Interviewer: A tryptophan on a loop, beside several strands and a short helix, marks this site on the head-tail adaptor protein from Alphaproteobacteria.

The target reads: MARKPKSGAMRERLNFQIRTFVDDSYGNEVSGPFATVFTEPAQLVARAGGEAVQASRLSSVQPYTVWVRSNERTRSVTPAWRIVDARSPREFNIRTASNPDGRNGWIEFLVDDGVAT

The starting minibinder, 77 residues long, reads: SSEVLERAIAKAFKELLALIKANGGKDRDEMMIGFARLVTKATKLAKEYPDEKDFEKIFEKLVDKFLKELEEILKAQ

Predicted starting complex, target first:
Amino acid sequence: MARKPKSGAMRERLNFQIRTFVDDSYGNEVSGPFATVFTEPAQLVARAGGEAVQASRLSSVQPYTVWVRSNERTRSVTPAWRIVDARSPREFNIRTASNPDGRNGWIEFLVDDGVAT
Amino acid sequence: SSEVLERAIAKAFKELLALIKANGGKDRDEMMIGFARLVTKATKLAKEYPDEKDFEKIFEKLVDKFLKELEEILKAQ
């Protein structure tokens, strides 16, 4: 069984990004680029198991679990946000967020690495 | 630079979260849309004012204006 992390296991730094909005030349608001809103210590764990490993080999998508401490910032994150590793060009698309209403707990994001966007 | 921009955005986000909490979590999506527009402005300002202290000073005023305008809209509801 996967164990939720301890603070010392939070060795990754992850940037949590939102998609911005820009105006076109006609006053309409359109989607803009992603921008970092905050950076958080995190544990990044490749999801193990036969089906997950087999699926990742058949597709370019690598499944990961992201653990962060629950706080006002991390509870604001939804699947519309994006996660980018602070130290490499690795980008993660967020599929789910669980335990967003934490009591001093952790938030688990189910993410995919290497997804064509 | 990128680090100054990101720190300024993070600080502004913390202030926005305090306002969202003070409003009981209501209108969070609308307030986040406004914040995304503020972040767009921050990106433009960082290009216009490459001196980090100039950027921070001007952006802080924009953040204060943004939060005050949100407060006024929330009180009118």
């Amino acid at each position: 069984m996967a164990r939720k992390p301890k603070s010392g296991a939070m060795r990754e730094r992850l940037n949590f990004q939102i998609r911005t909005f820009v105006d076109d030349s006609y006053g309409n608001e359109v989607s803009g680029p992603f921008a970092t809103v905050f950076t958080e210590p995190a544990q990044l764990v490749a999801r193990a198991g036969g089906e997950a490993v087999q699926a990742s080999r058949l597709s370019s998508v690598q499944p990961y679990t992201v653990w962060v401490r629950s706080n006002e910032r991390t509870r604001s994150v939804t699947p519309a946000w994006r996660i980018v590793d602070a130290r490499s060009p690795r980008e993660f698309n967020i599929r789910t967020a669980s335990n967003p209403d934490g009591r001093n707990g952790w938030i688990e994001f189910l993410v995919d690495d290497g997804v064509a966007t | 630079s990128s680090e100054v921009l990101e720190r300024a955005i993070a600080k502004a986000f913390k202030e926005l979260l305090a306002l969202i909490k003070a409003n009981g979590g209501k209108d969070r999506d609308e307030m986040m849309i406004g914040f995304a527009r503020l972040v767009t402005k921050a990106t433009k300002l960082a290009k216009e004012y490459p001196d980090e202290k100039d950027f921070e000073k001007i952006f802080e005023k924009l953040v204060d204006k943004f939060l005050k305008e949100l407060e006024e809209i929330l009180k009118a509801q």

How do they meet?

Designer: Every structure and binding effect here is computed from a predicted interface, not measured. The binder's first helix sets F13 against that tryptophan, target W81, and reaches the target's helix with L17 and K21. Its second helix lies across the target's strands.

Interviewer: Each variant makes swaps in the incumbent, the best binder so far. What about A10I with M32Y? A10 grazes target V37, and M32 rests on target W81.

Designer: The pair is predicted to impair binding. I10 meets target F38, and Y32 keeps the W81 contact and hydrogen-bonds to target S76, while binder R28 loses its bond to S76. Tyrosine may displace the arginine, but neither swap is isolated.

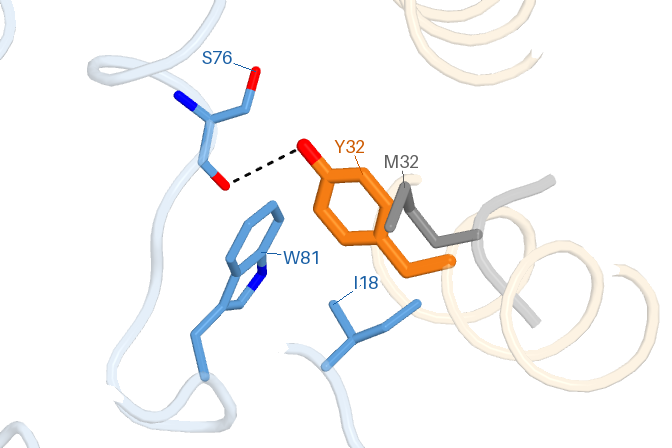
M32Y beside target I18, S76 and W81, with the old side chain gray, the new one orange and target residues blue. Only one of the repeated predictions is pictured each time, with dashes for its possible hydrogen bonds; the description keeps to bonds found in a majority of the models.

Interviewer: And K14D, in the first helix, where lysine has no stable target contact?

Designer: It is predicted to impair binding. Aspartate makes no steady contact either, yet the binder shifts: F13 leaves target V37, F38 and R73, while binder V63 takes up V37 and binder E60 and L67 take up R73. Aspartate suits helices poorly and may unsettle this one.

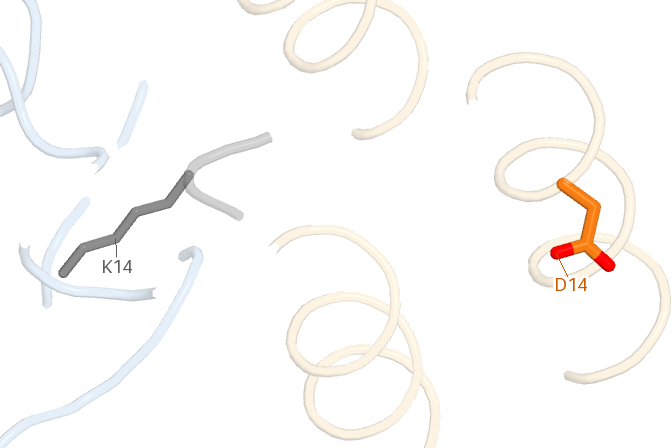
K14D, with the old binder overlaid on the new pose and no target residue close enough to draw.

Interviewer: R28P changes the loop arginine that hydrogen-bonds to the backbone of target S76. What happens?

Designer: This swap is predicted to improve binding greatly, and the variant becomes the incumbent. Proline has no lasting target contact, so contacts don't explain the gain. Its ring restricts the backbone and may set the loop in a useful shape.

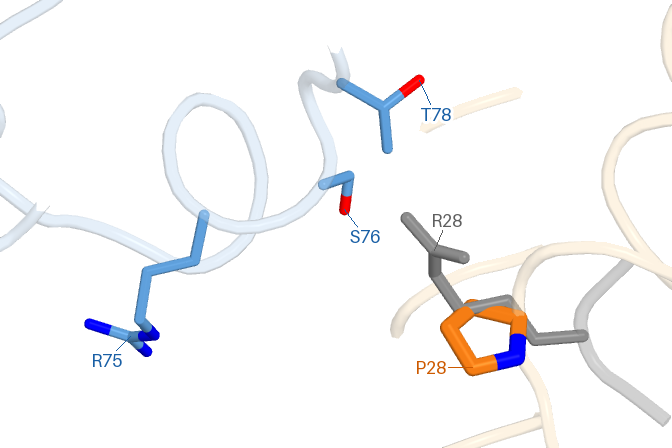
R28P near target R75, S76 and T78.

Interviewer: With P28 carried forward, what about K14D plus D29E? K14 holds no steady contact, and D29, in the second helix, brushes target T78.

Designer: Together they are predicted to impair binding severely. Neither new residue engages the target. The binder moves, pulling E6 off target T36 and F13 off target V37 and F38, while binder D64 pairs with target R73. The shift recalls the earlier K14D variant, though D29E's share is unknown.

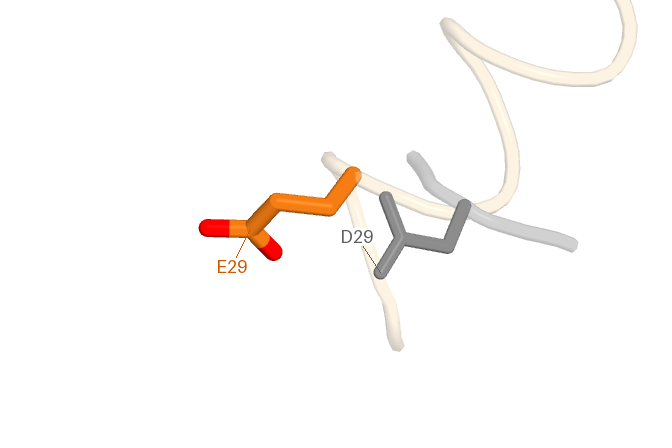
D29E, with the old binder overlaid on the new pose and no target residue within drawing range.

Interviewer: Suppose that same free lysine gets K14D alone, now alongside P28?

Designer: That is predicted to impair binding sharply, with no reliable placement of the binder. So the damage doesn't require D29E. Reversing the charge or weakening the helix may disturb the binder's own fold.

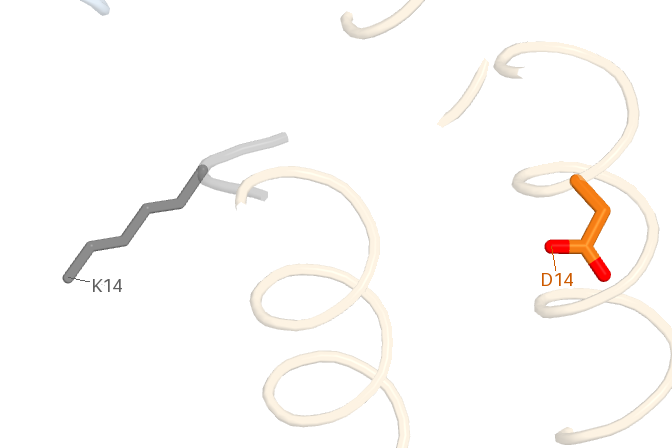
K14D overlaid on the earlier design's pose, with no target residue near enough to show.

Interviewer: How about I9W with K44D? I9 skims target T36 and V37, and K44, in the second helix, skims target D23.

Designer: The prediction is heavily impaired binding, without a dependable pose. Tryptophan might crowd the strand, and aspartate might repel D23; this variant can't separate them.

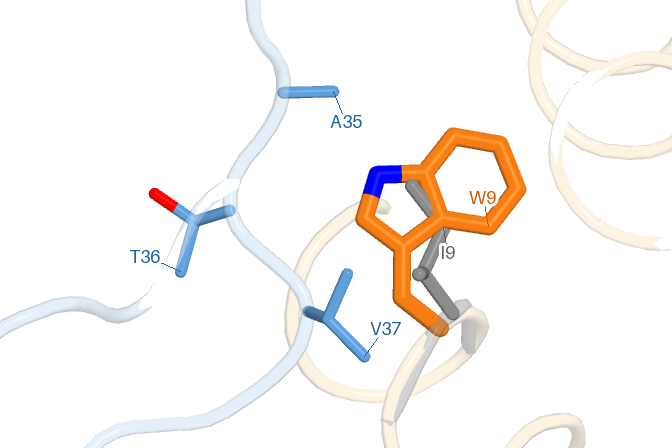
I9W overlaid on the earlier design's pose, beside target A35, T36 and V37.

Interviewer: Take F13W with T40R. F13 nestles among target V37, F38, R73 and W81, while T40 leans on target F21 and hydrogen-bonds to its backbone.

Designer: These swaps are predicted to impair binding greatly, and the complex becomes uncertain. Both enlarge residues already in close contact, so either could be too bulky.

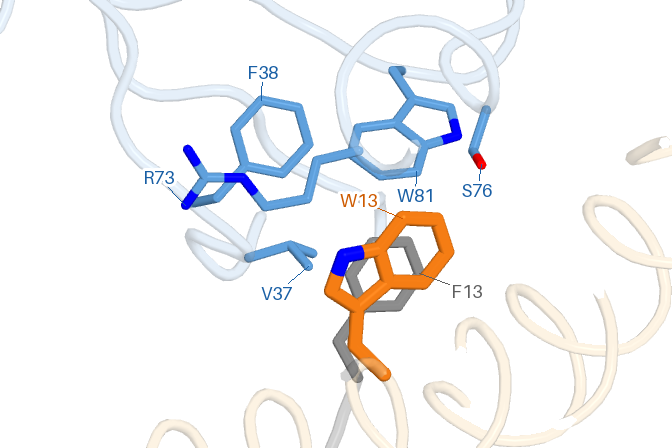
F13W among target V37, F38, R73, S76 and W81.

Interviewer: What does L17N do? Leucine lies against target E72 and R73.

Designer: It is predicted to impair binding. Asparagine keeps E72 and hydrogen-bonds to target S76, but gives up R73, and binder T40 stops leaning on target F21. Charged side chains have nonpolar stems, which leucine probably covers better.

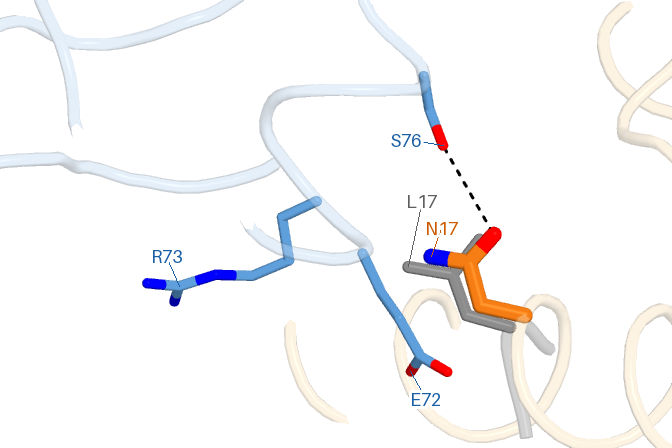
L17N beside target E72, R73 and S76.

Interviewer: And L17E at that spot, with F35M, whose second-helix ring sits on target I18 and V37?

Designer: Binding is predicted to be badly impaired, and no trustworthy arrangement emerges. Glutamate could repel target E72, or flexible methionine could cover the hydrophobic patch less well than a ring.

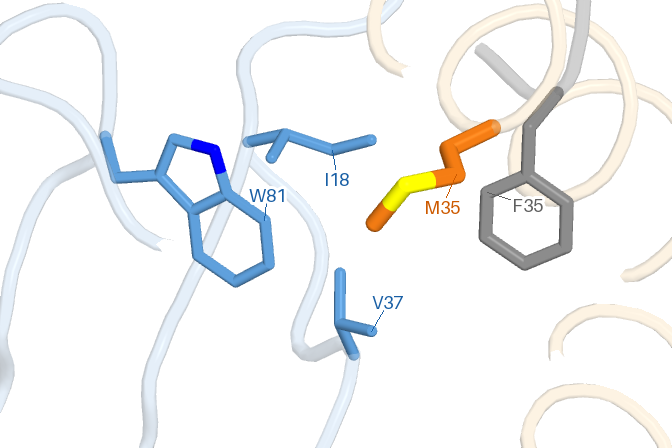
F35M near target I18, V37 and W81.

Interviewer: What about F13D, replacing the ring between target V37, F38, R73 and W81?

Designer: That single swap is predicted to impair binding severely, leaving the binder's position unresolved. A small, charged group is probably a poor substitute in this largely hydrophobic pocket.

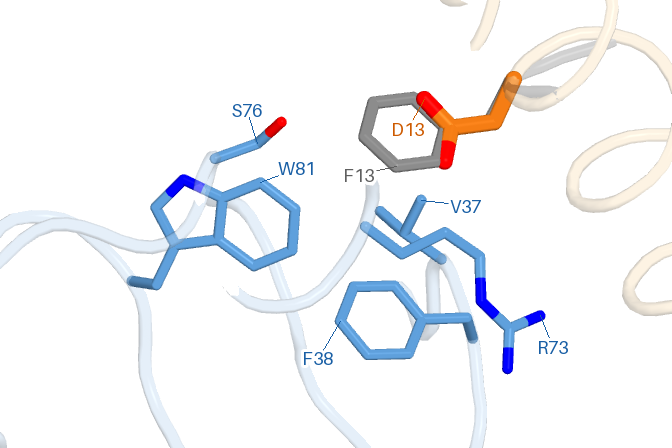
F13D overlaid on the earlier design's pose, among target V37, F38, R73, S76 and W81.

Interviewer: A36L alters the second-helix alanine that touches target F21. How does it fare?

Designer: Leucine is predicted to impair binding greatly, with no convincing docked structure. The helix likely passes so close to the target that there is little room beyond a methyl group.

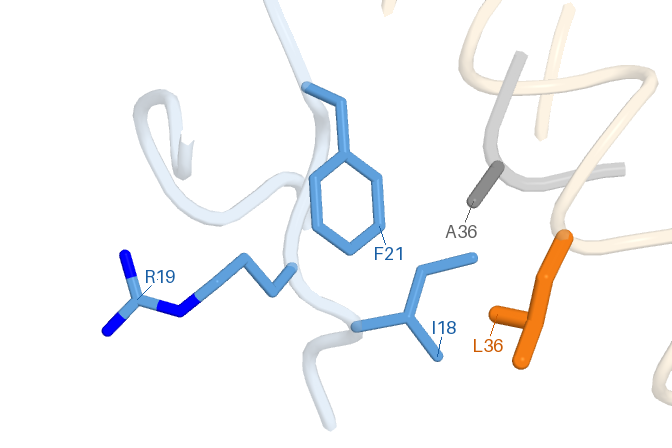
A36L beside target I18, R19 and F21.

Interviewer: And F13A, in the pocket by target F38 and W81?

Designer: It too is predicted to impair binding steeply, and the pose is unreliable. Alanine is uncharged and favors helices, which suggests that losing the ring is damaging in itself.

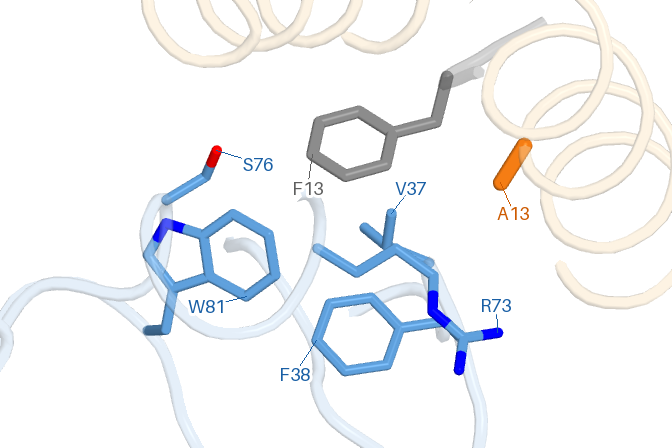
F13A among target V37, F38, R73, S76 and W81.

Interviewer: Consider F13Q in that pocket, with T40S at the contact with target F21.

Designer: The combination is predicted to impair binding strongly, with no settled placement. Glutamine lacks the aromatic face, and serine keeps the hydroxyl but drops a methyl. The other F13 variants suggest glutamine could suffice, but serine's effect stays unknown.

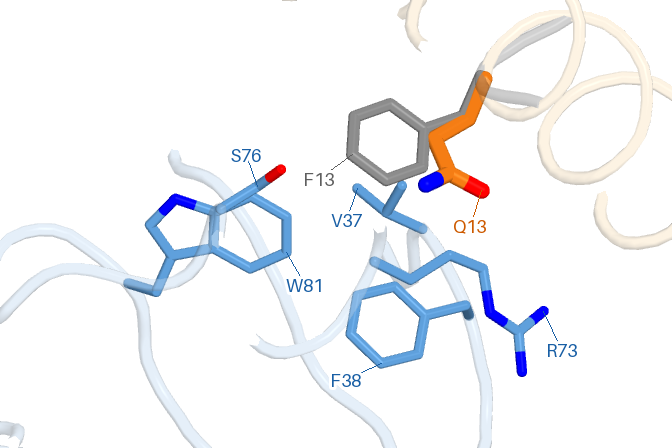
F13Q overlaid on the earlier design's pose, among target V37, F38, R73, S76 and W81.

Interviewer: What about I9W alone, where isoleucine only just reaches target T36 and V37?

Designer: Even without K44D, it is predicted to impair binding greatly. W9 hydrogen-bonds to the T36 backbone and binder K44 forms a salt bridge with target D23, but binder E6 loses T36. The bulky ring may disrupt the local fit more than the new bonds repay.

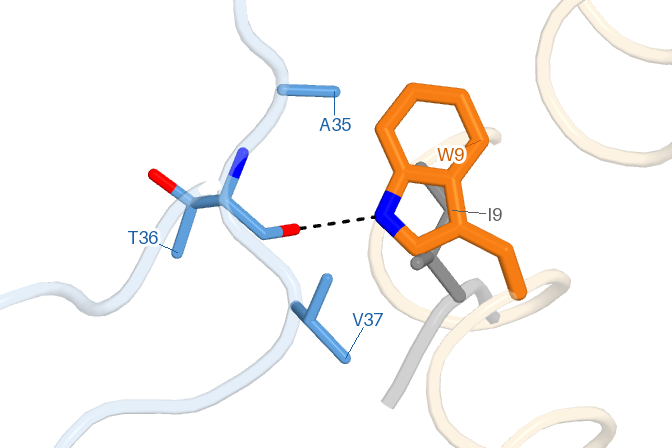
I9W beside target A35, T36 and V37.

Interviewer: And L17S with R37A? L17 covers target E72 and R73, while R37 touches target F21 and forms a salt bridge with target E29.

Designer: Severely impaired binding is predicted, without a credible pose. Shortening both side chains presumably removes support from both helices, in unknown proportions.

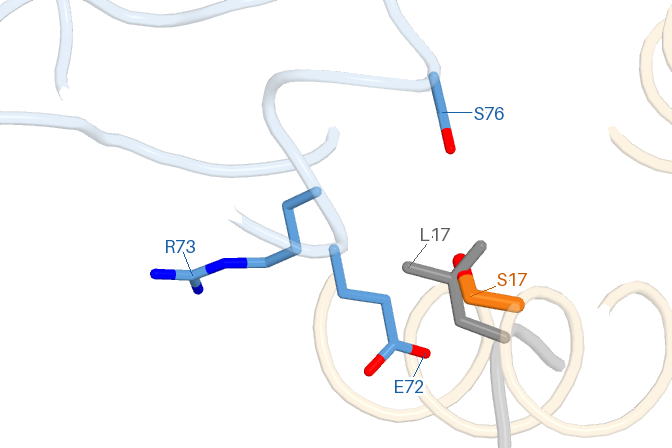
L17S near target E72, R73 and S76.

Interviewer: How about E6Q with A10E, in the first helix? E6 rests on target T36, and A10 grazes target V37.

Designer: They are predicted to improve binding, and both join P28 in the incumbent. Q6 still rests on T36 and hydrogen-bonds to the backbone of T36 and V37. E10 lies against target F38 and forms a salt bridge with target R73. An amide can both donate and accept hydrogen bonds, which may suit the strand, while glutamate complements arginine. Neither swap can take sole credit.

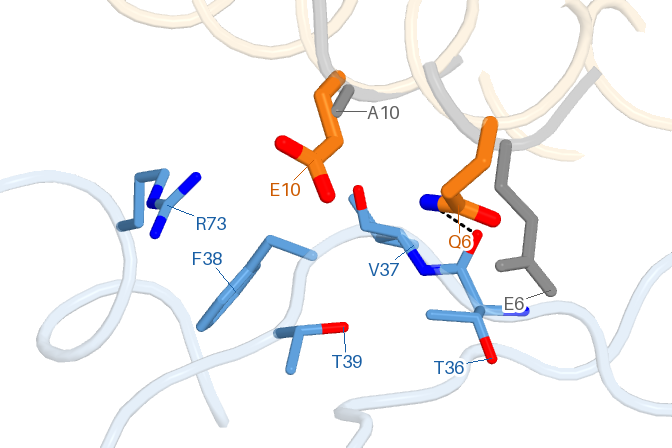
E6Q and A10E beside target T36, V37, F38, T39 and R73.

Interviewer: On this incumbent, what does F13D do? The ring still contacts target V37, F38, R73 and W81.

Designer: It is again predicted to impair binding greatly. D13 touches V37 and forms a salt bridge with R73, but abandons F38 and W81. Binder E10 loses F38 and its own bridge to R73, and binder Q6 loses its bond to V37. Aspartate seems to compete for the arginine while leaving the pocket underfilled.

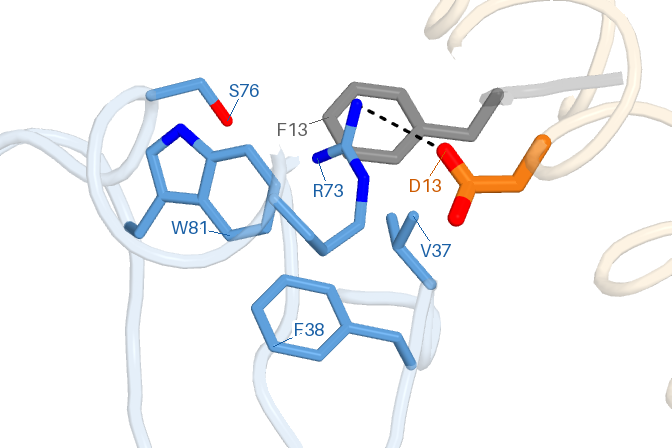
F13D among target V37, F38, R73, S76 and W81.

Interviewer: And R37N, where arginine lies against target E29 and pairs with its charge?

Designer: Asparagine is predicted to impair binding sharply. It merely brushes target F21, and binder E10's bridge to target R73 also disappears. It probably lacks the reach and charge to hold E29.

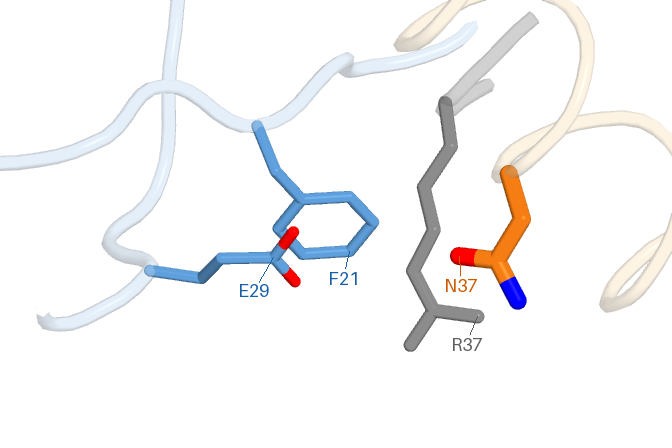
R37N near target F21 and E29.

Interviewer: Which design ranks best overall?

Designer: The one carrying E6Q, A10E and R28P. It is predicted to improve binding greatly over the start, and its interface is modelled with confidence.

Its sequence is: SSEVLQRAIEKAFKELLALIKANGGKDPDEMMIGFARLVTKATKLAKEYPDEKDFEKIFEKLVDKFLKELEEILKAQ

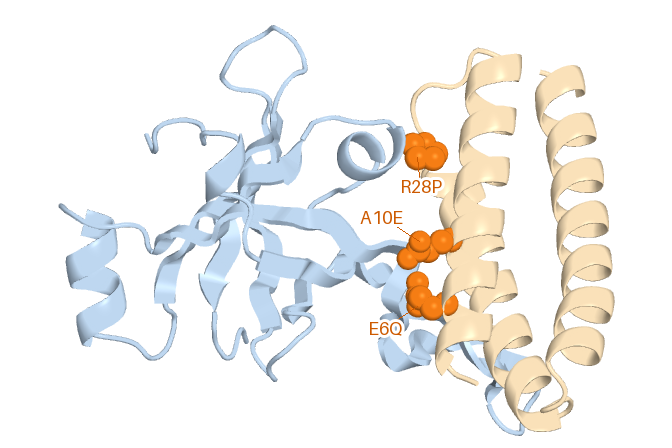
The final complex, with the target pale blue, the binder pale orange and side chains that differ from the start as orange spheres.

Interviewer: So what does this target want from a binder?

Designer: On the binder's first helix, the predictions favor phenylalanine at 13, filling the pocket of target V37, F38, R73 and W81. Around it they favor leucine at 17, and an amide at 6 together with an acid at 10. On the second helix, they favor a small residue at 36 against target F21 and a long, positive one at 37 for target E29. Proline is preferred at 28 in the connecting loop.

Binder M32, F35 and V39 supply nonpolar contact, T40 a bond to the target's backbone, and K21 a salt bridge to target E72, though no variant isolates their worth.

The predictions disfavor replacing F13, adding bulk at 9 or 36, making 17 polar, and putting aspartate at 14, even though that position has no steady target contact. At 13 and 17, they favor keeping hydrophobic packing over trading it for a new polar bond.